Substitutions in an antibody Fv modelled against a DeoR-type helix-turn-helix protein

The starting design is an antibody Fv that sits over the N-terminus and nearby helices of its target, an HTH deoR-type domain-containing protein from Bacillaceae. All structures and outcomes here come from computational prediction, not measurement.

Target sequence: MRADRLITIILLLQNNKKLTTKALARELGVTERTIHRDMESLSTAGILVLAERGKLGGWRLLEHYRK

Starting design: VH: QVQLVESGGGVVQPGRSLRLSCAASGFTFSDYNMHWVRQTPDRGLEWVAIILGDIGLKFYADSVKGRFTISRDNYKNTLYLQMNSLRAEDTAVYFCARDRGKIYSSSAIGYWGQGTLVTVSS VL: DIQMTQSPSTLSASVGDRVTITCRASQSIYGYLAWYQQKPGKAPKLLIYKASTLQTGVPSRFSGSGSGTEFTLTISGLQPDDFVTYYCLQDEETETFGQGTKVEIK

Modelled complex:
């Protein structure tokens, strides 16, 4: 399991209010499909990530949720 | 030297519970992700669960989701597997295992215990 | 889930032979493939991680290659202790082992 990538995603979303799938894929050197699978893994583990649709879409963590 | 020593295996009836323990020594326990992996002669190696060292996230194989719980006590340097609603297909040797590298440089399972036998039979 | 198909299931060879074992992933795992050796009654031992990086203390007759979906373990000059079972493991998305390859003396 790429625990290093999953933790890096959490840290990036903690330090940035919202990041696009494309930005995460480029930063982590993976495909956008891999980012979507990573977000599913985080959700399964109880880390709440929200996807926002549209041109200004992206991923964010719920502010009061921490795990 | 990295040492992992499993205990708690035995013979139990279907539907019962069993708790496995793994005593860890020779490394900073909290810095590493820990796994349970099981093995049978006919099905080979099957990964069961991981618990991360940093934030303690847990992930499970689909075959055990909802029945098994991985946990750790970083003060006691001990990994646990709580196995509920046991089935005949859970019969296996269960290994405690550690990642080769620390959390932020994880790169495969690197170290294994000796295994403990769990037999689920009527 | 990522499925791992390991082949062959059984391989017959002689001391000194070069042998190759293959693992194929159902989707890209980039280079996150490890190889393990297991002697009867013992825990698995890590040989190679990240497809081609040799674990400390492992003899150089073991080598790995591949990326994406197809990976190989090569043993150059089989020794008596190498006639045991080998497994691959993907660790890109959870963990999935191959079904194993038993290397037997011819």
């Amino acid at each position: 399991m790429r625990a290093d990538r999953l933790i890096t995603i959490i840290l990036l979303l903690q330090n940035n209010k919202k990041l696009t799938t494309k930005a995460l894929a480029r930063e982590l050197g993976v495909t956008e499909r891999t980012i979507h699978r990573d977000m599913e893994s985080l959700s399964t583990a109880g880390i709440l990530v929200l996807a926002e649709r549209g041109k200004l879409g992206g991923w964010r963590l719920l502010e009061h949720y921490r795990k | 030297q990295v040492q992992l020593v499993e205990s708690g295996g035995g013979v139990v009836q279907p539907g019962r519970s069993l708790r496995l323990s793994c005593a860890a020594s020779g490394f900073t326990f909290s810095d590493y992700n820990m796994h349970w992996v099981r093995q049978t002669p006919d099905r080979g190696l099957e990964w069961v669960a991981i618990i991360l060292g940093d934030i303690g996230l847990k992930f499970y194989a689909d075959s055990v989701k909802g029945r098994f719980t991985i946990s750790r006590d970083n003060y006691k340097n001990t990994l646990y597997l709580q196995m509920n609603s046991l089935r005949a297909e859970d019969t296996a040797v269960y290994f405690c295992a550690r990642d080769r590298g620390k959390i932020y440089s994880s790169s495969a399972i690197g170290y294994w215990g000796q295994g403990t036998l769990v037999t689920v039979s009527s | 889930d990522i499925q791992m198909t390991q082949s062959p299931s059984t391989l017959s060879a002689s001391v000194g032979d070069r042998v190759t074992i293959t693992c194929r992933a159902s989707q890209s795992i980039y280079g996150y493939l490890a190889w393990y050796q297991q002697k009867p009654g013992k825990a698995p031992k890590l040989l190679i991680y990240k497809a081609s990086t040799l674990q400390t203390g492992v003899p150089s007759r073991f080598s790995g290659s591949g990326s994406g979906t197809e990976f190989t373990l090569t043993i150059s000059g089989l020794q008596p202790d190498d006639f045991v079972t080998y497994y691959c493991l993907q660790d890109e998305e959870t963990e999935t082992f191959g079904q194993g390859t038993k290397v037997e003396i011819k």

Binder residues carry H: for the heavy chain or L: for the light chain, and target residues have no prefix. Numbering is sequential along each chain and follows no antibody scheme.

CDR-L3 holds the target's N-terminus. L:D91, L:T94 and L:E95 hydrogen-bond to the backbone of M1, while L:D91, L:E92 and L:E93 form salt bridges with R2, R5 and R37, respectively. CDR-L1 reaches R2, V30, T31 and T34, and the heavy chain covers a largely nonpolar surface that includes M1, A3, L6, I7, A45 and I47. Each round modifies the reference, meaning the best design so far, and is compared with it.

Round 1 tests H:L57F/H:I103S/L:E93Y. In the reference, H:L57 rests against A45 and I47, H:I103 touches I7, and L:E93 pairs with R37. The combination is predicted to be severely damaging. The variant cannot be placed reliably on the target, but losing a hydrophobic contact and a salt bridge together is a plausible cause.

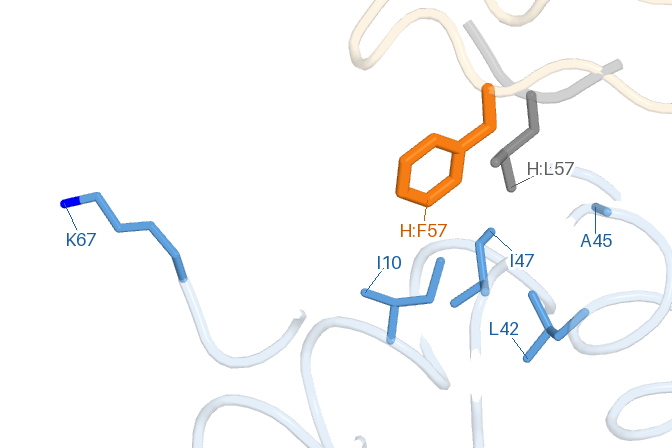
H:L57F near target I10, A45 and I47, with the old side chain in gray, the new one in orange and target residues in blue. Throughout, dashed lines are the polar contacts of just the one model drawn; the discussion ignores those that don't recur across predictions.

Round 2 makes H:Y104S/H:S107F/L:Y32W. H:Y104 lies against I7, H:S107 grazes R2, and L:Y32 packs against that same arginine. These substitutions are predicted to be tolerated, with about no net change, and are not kept. H:S104 only brushes D4, H:F107 stays marginal, and L:W32 preserves the packing against R2, while L:D91 gains a hydrogen bond to the M1 backbone. The ring of H:Y104 may be dispensable, although the other changes could mask its loss.

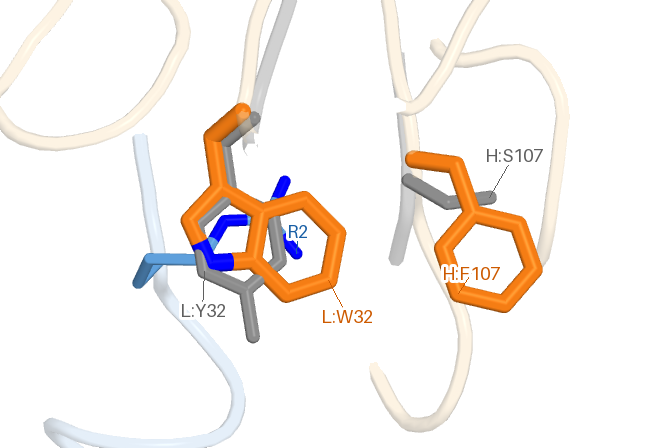
L:Y32W and H:S107F beside target R2.

Round 3 introduces H:I55P/H:Y104N/L:Y32I. H:I55 has only glancing contact with I10 and K67, while the tyrosines meet I7 and R2, respectively. This set is predicted to impair binding greatly, and no dependable pose emerges. Since H:Y104 is replaced without net harm in round 2, suspicion falls more on proline distorting CDR-H2 or on the missing aromatic face beside R2.

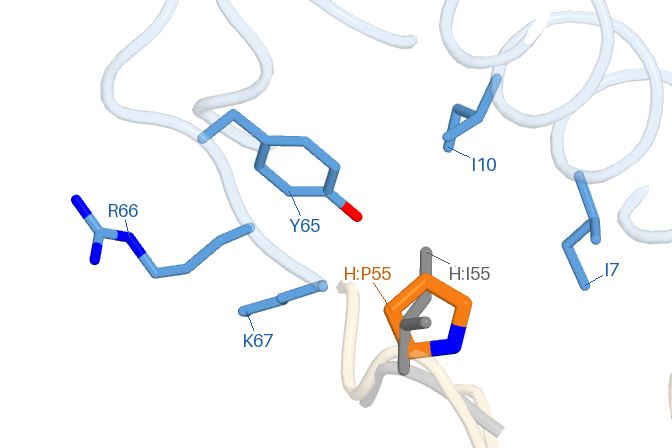
H:I55P with target I7, I10 and K67.

In round 4, H:N33L/H:L52T/H:S105V alters a leucine that contacts A3 and I7, along with H:N33 and H:S105, which skim A3 and D4, respectively. Heavy damage to binding is predicted. The Fv's position becomes uncertain, so contacts offer no explanation, though threonine's hydroxyl may suit the nonpolar A3/I7 patch poorly.

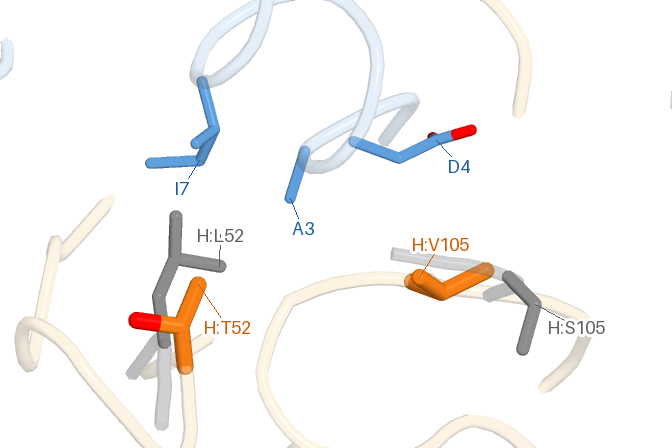
H:L52T and H:S105V with target A3, D4 and I7.

Round 5 combines H:L52S/H:S107R, replacing the leucine on A3 and I7 and the serine at the edge of R2. The pair is predicted to be very damaging, leaving no trustworthy model of the complex. Serine probably gives up hydrophobic packing, and the added arginine could be repelled by R2.

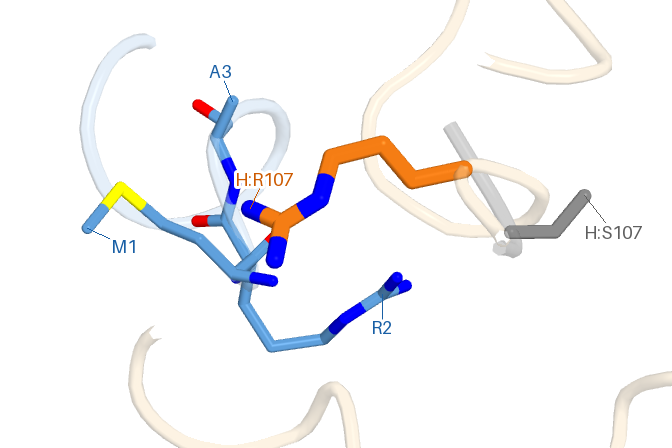
H:S107R laid onto the reference pose, with target M1, R2 and A3.

Round 6 tries H:N33Y/L:Y30Q/L:Y32S. H:N33 scarcely reaches A3, and L:Y32 lies on R2. L:Y30 packs against V30 and hydrogen-bonds to T34 and the T31 backbone. Binding is predicted to be sharply impaired. H:Y33 gains packing with A3, D4 and I7 and a hydrogen bond to the A3 backbone, but L:Q30 and L:S32 hardly engage the target. The salt bridge from L:D91 to R2 and the contact of H:I50 with M1 also disappear. These losses seem to outweigh what the new tyrosine adds.

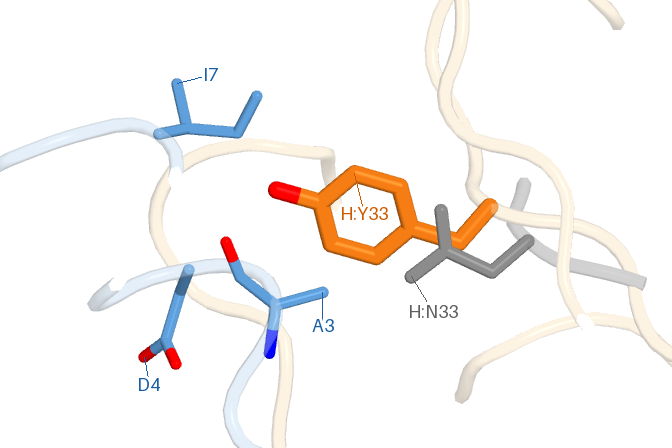
H:N33Y with target A3, D4 and I7.

Round 7 makes H:L52Y/L:E95P, where the leucine contacts A3 and I7 and the glutamate hydrogen-bonds to the M1 backbone. The change is predicted to be strongly damaging. H:Y52 keeps both contacts and bonds to the A3 backbone, and new contacts with R2, L11 and R37 appear elsewhere. However, L:P95 only grazes M1, L:T94 loses its backbone bond and packing there, and H:I50 no longer packs against it. A loosened grip on the N-terminus is the likely cost.

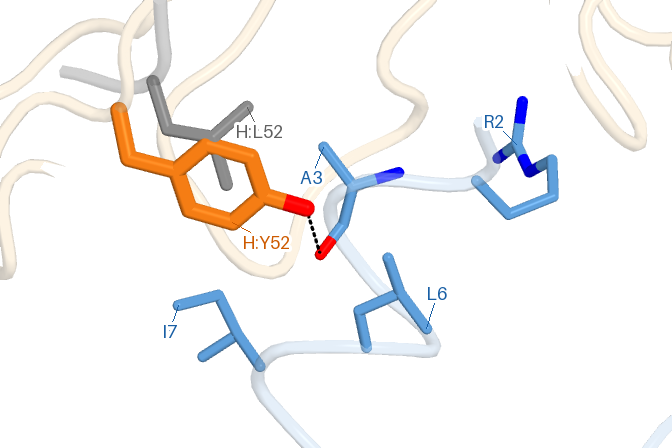
H:L52Y among target R2, A3, L6 and I7.

Round 8 tests H:L57F/L:E93W/L:T94L. H:L57 contacts A45 and I47, L:E93 pairs with R37, and L:T94 holds M1 through packing and a backbone hydrogen bond. The set is predicted to impair binding. H:F57 additionally reaches I10, and L:W93 spreads over M1, R37 and S41 as L:E92 takes up the R37 salt bridge. Yet L:L94 lacks the backbone bond to M1, and L:D91 loses its salt bridge to R2. Extra nonpolar contact apparently does not repay these polar losses.

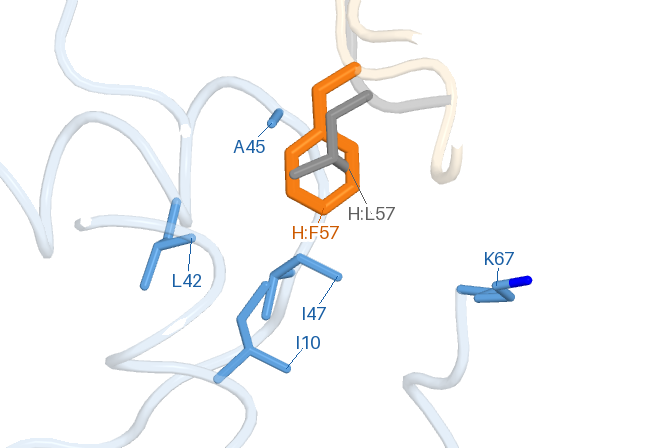
H:L57F with target I10, L42, A45 and I47.

In round 9, H:S105N/L:Y30T replaces a serine that brushes D4 and the tyrosine that engages V30, T31 and T34. A large impairment of binding is predicted. H:N105 makes no consistent contact, L:T30 merely skims R2, and the L:D91 salt bridge is lost, although L:E95 gains packing against M1. Threonine is probably too short to put its hydroxyl where tyrosine does.

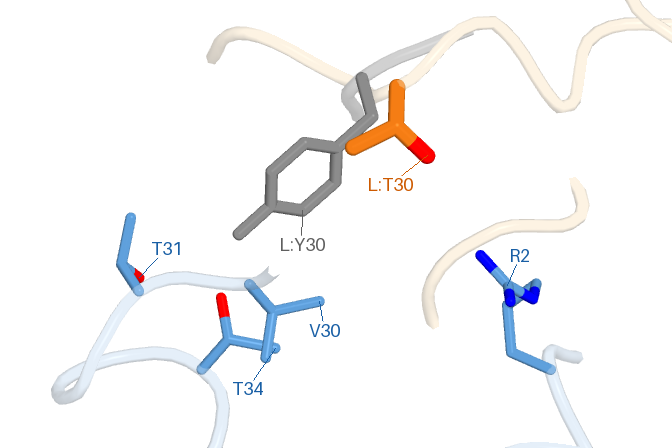
L:Y30T with target R2, V30, T31 and T34.

Round 10 introduces H:F59L/L:Q27W. H:F59 sits among M1, L6, S41 and A45, while L:Q27 lightly touches R37. This pair is predicted to be damaging. H:L59 picks up T44 but loses L6, and L:W27 lies against R37. R2 trades its salt bridge with L:D91 for one with L:E92 and a hydrogen bond with L:Y32, and packing against M1 shifts from L:T94 to L:E95. Leucine may fill the space beside L6 less well than an aromatic ring.

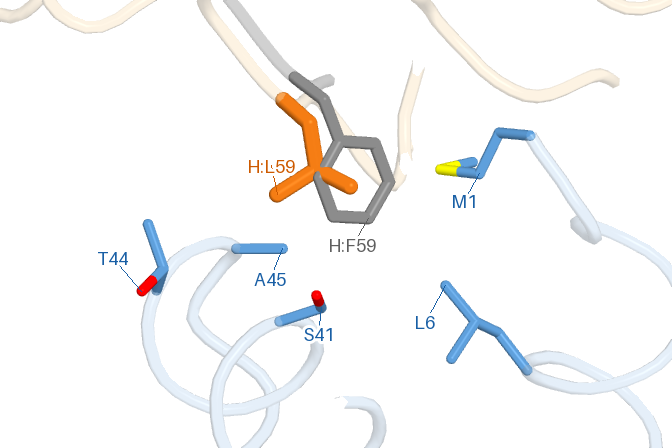
H:F59L with target M1, L6, S41, T44 and A45.

Round 11 applies L:Y30S/L:D91A/L:E92Y to the tyrosine on V30, T31 and T34 and to the acidic partners of R2 and R5. It is predicted to impair binding severely, and the Fv finds no well-defined placement. Removing both charges opposite the arginines, along with the tyrosine's contacts, plausibly undoes much of the light chain's hold.

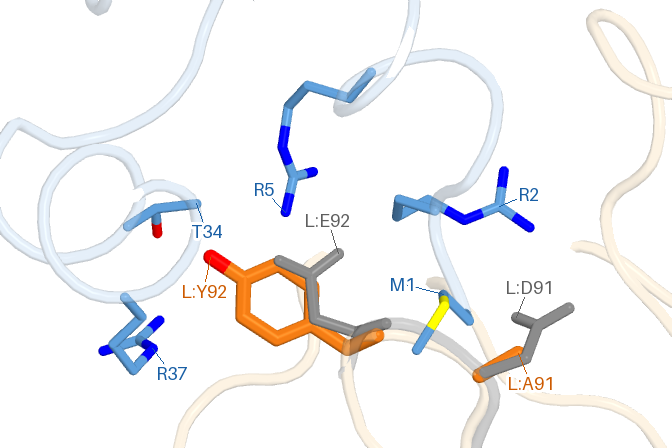
L:E92Y and L:D91A laid onto the reference pose, with target M1, R2, R5 and R37.

Round 12 makes H:Y104V/H:S106D/L:T94S. H:Y104 contacts I7, H:S106 has a backbone hydrogen bond to R2, and L:T94 bonds to and packs against M1. The result is predicted to be damaging. H:D106 forms a salt bridge with R2 but also lies near the negatively charged D4, which may cancel the benefit. H:V104 gives up I7, and L:S94 keeps the backbone bond without the packing, so reduced burial could also contribute.

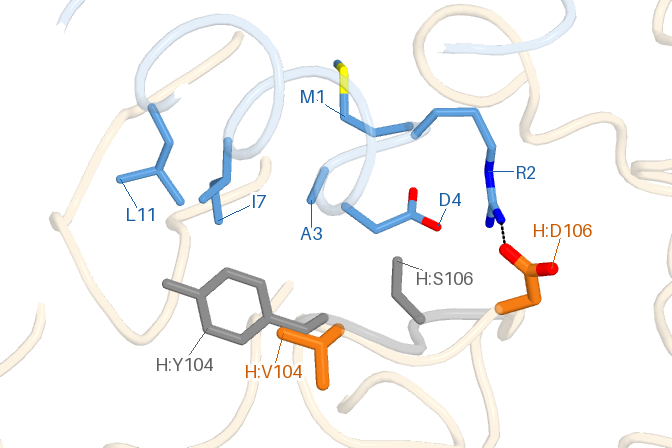
H:S106D and H:Y104V with target R2, D4 and I7.

Round 13 tests H:L52V/L:Y32W, changing the leucine on A3 and I7 and the tyrosine on R2. The pair is predicted to improve binding, and the variant becomes the reference. H:V52 packs only against A3, with H:I55 now covering I7, while H:L57 loses A45. L:W32 stays on R2, where its broad ring may suit the arginine's flat, charged group. The same tryptophan brings no net gain alongside the other changes of round 2, so neither substitution can be credited alone.

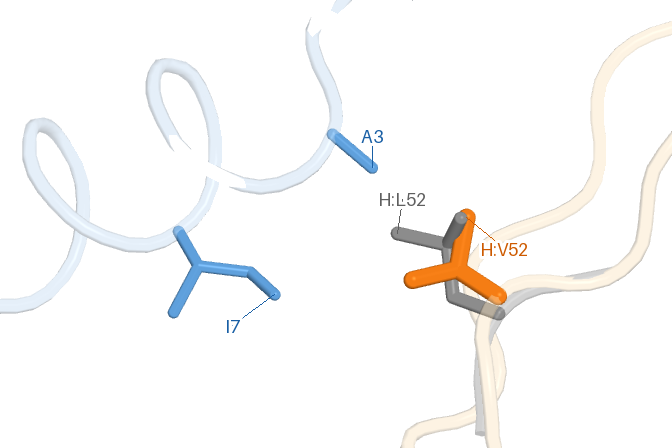
H:L52V with target A3 and I7.

Round 14 adds L:Q27K/L:Y30W/L:T94N to this reference. L:Q27 lies at the fringe of R33 and R37, L:Y30 engages V30, T31 and T34, and L:T94 holds M1. These changes are predicted to be highly damaging, with no credible pose to inspect. Tryptophan lacks tyrosine's hydroxyl, lysine brings positive charge toward arginines, and asparagine offers M1 little nonpolar surface, so any of them could be responsible.

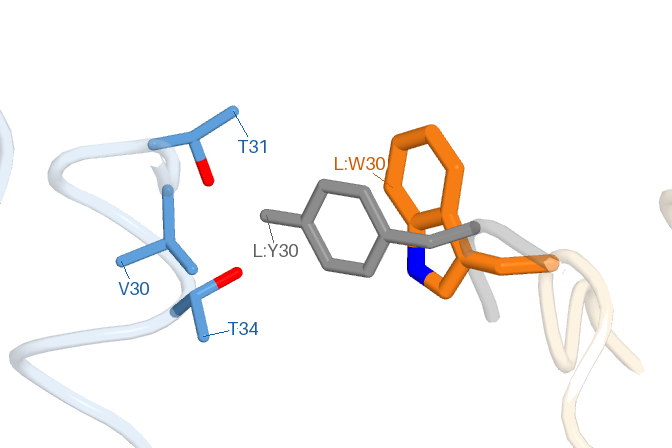
L:Y30W with target V30, T31 and T34.

Round 15 tries H:K58I/H:F59W/L:T94Y. H:K58 just reaches A45, H:F59 contacts M1, L6, S41 and A45, and L:T94 holds M1. The set is predicted to be advantageous and is kept. H:W59 retains the phenylalanine's contacts, extends to T44 and hydrogen-bonds to the S41 backbone. L:Y94 preserves both packing and backbone bonding with M1, and H:I58 remains peripheral. H:V52 loses its packing against A3, and L:E92 loses a backbone bond with R2. The tryptophan's larger ring and NH donor offer the most visible explanation, though its effect is not isolated.

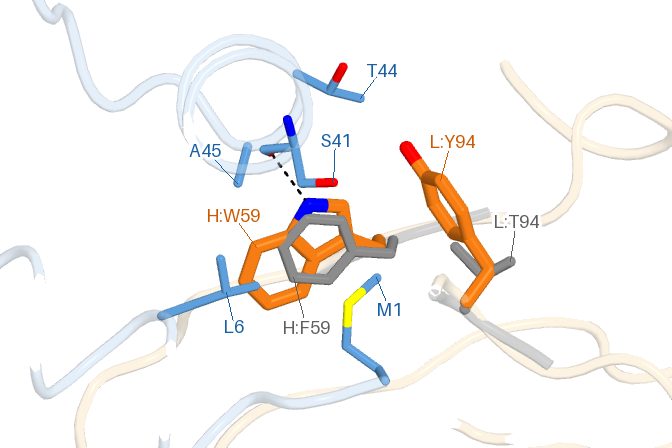
H:F59W and L:T94Y with target M1, L6, S41, T44 and A45.

The best design overall carries H:L52V/H:K58I/H:F59W/L:Y32W/L:T94Y, from rounds 13 and 15. Its interface is confidently modelled, and the substitutions together are predicted to improve binding greatly over the start.

Final design: VH: QVQLVESGGGVVQPGRSLRLSCAASGFTFSDYNMHWVRQTPDRGLEWVAIIVGDIGLIWYADSVKGRFTISRDNYKNTLYLQMNSLRAEDTAVYFCARDRGKIYSSSAIGYWGQGTLVTVSS VL: DIQMTQSPSTLSASVGDRVTITCRASQSIYGWLAWYQQKPGKAPKLLIYKASTLQTGVPSRFSGSGSGTEFTLTISGLQPDDFVTYYCLQDEEYETFGQGTKVEIK

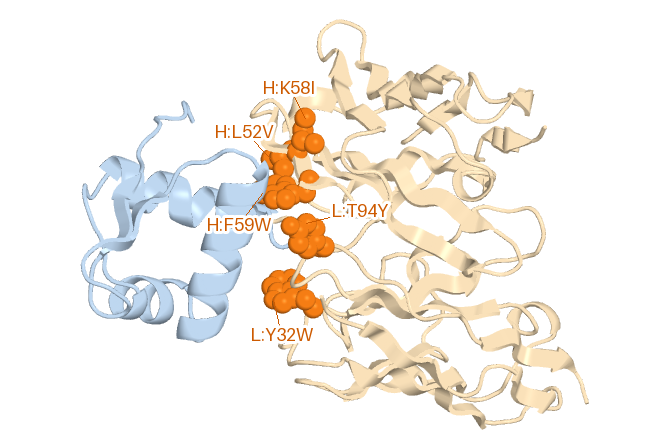
The whole final complex, with the target in pale blue, the binder in pale orange and side chains that differ from the start as orange spheres.

Because every round changes several residues, preferences at single positions are inferences. Above all, the predictions favor a firm hold on M1 and R2. This means hydrogen bonds to the M1 backbone from L:D91, L:Y94 and L:E95, packing around M1 from H:I50, H:W59 and L:Y94, and an aromatic ring such as L:W32 against R2. Acidic residues at L:91, L:92 and L:93 match R2, R5 and R37, and every variant that loses the L:D91 salt bridge fares worse. Tyrosine is favored at L:30, where it both packs and hydrogen-bonds, and every set that replaces it is predicted to be severely damaging.

On the heavy chain, the predictions favor a large aromatic residue at H:59, preferably one that can bond to the S41 backbone, a modest aliphatic residue at H:52, and hydrophobic cover for I7 and I47, supplied here by H:I55, H:Y104 and H:L57. They argue against small polar residues at H:52, proline at H:55 or L:95, added charge beside a like charge on the target, and extra packing gained at the expense of the bonds to the N-terminus.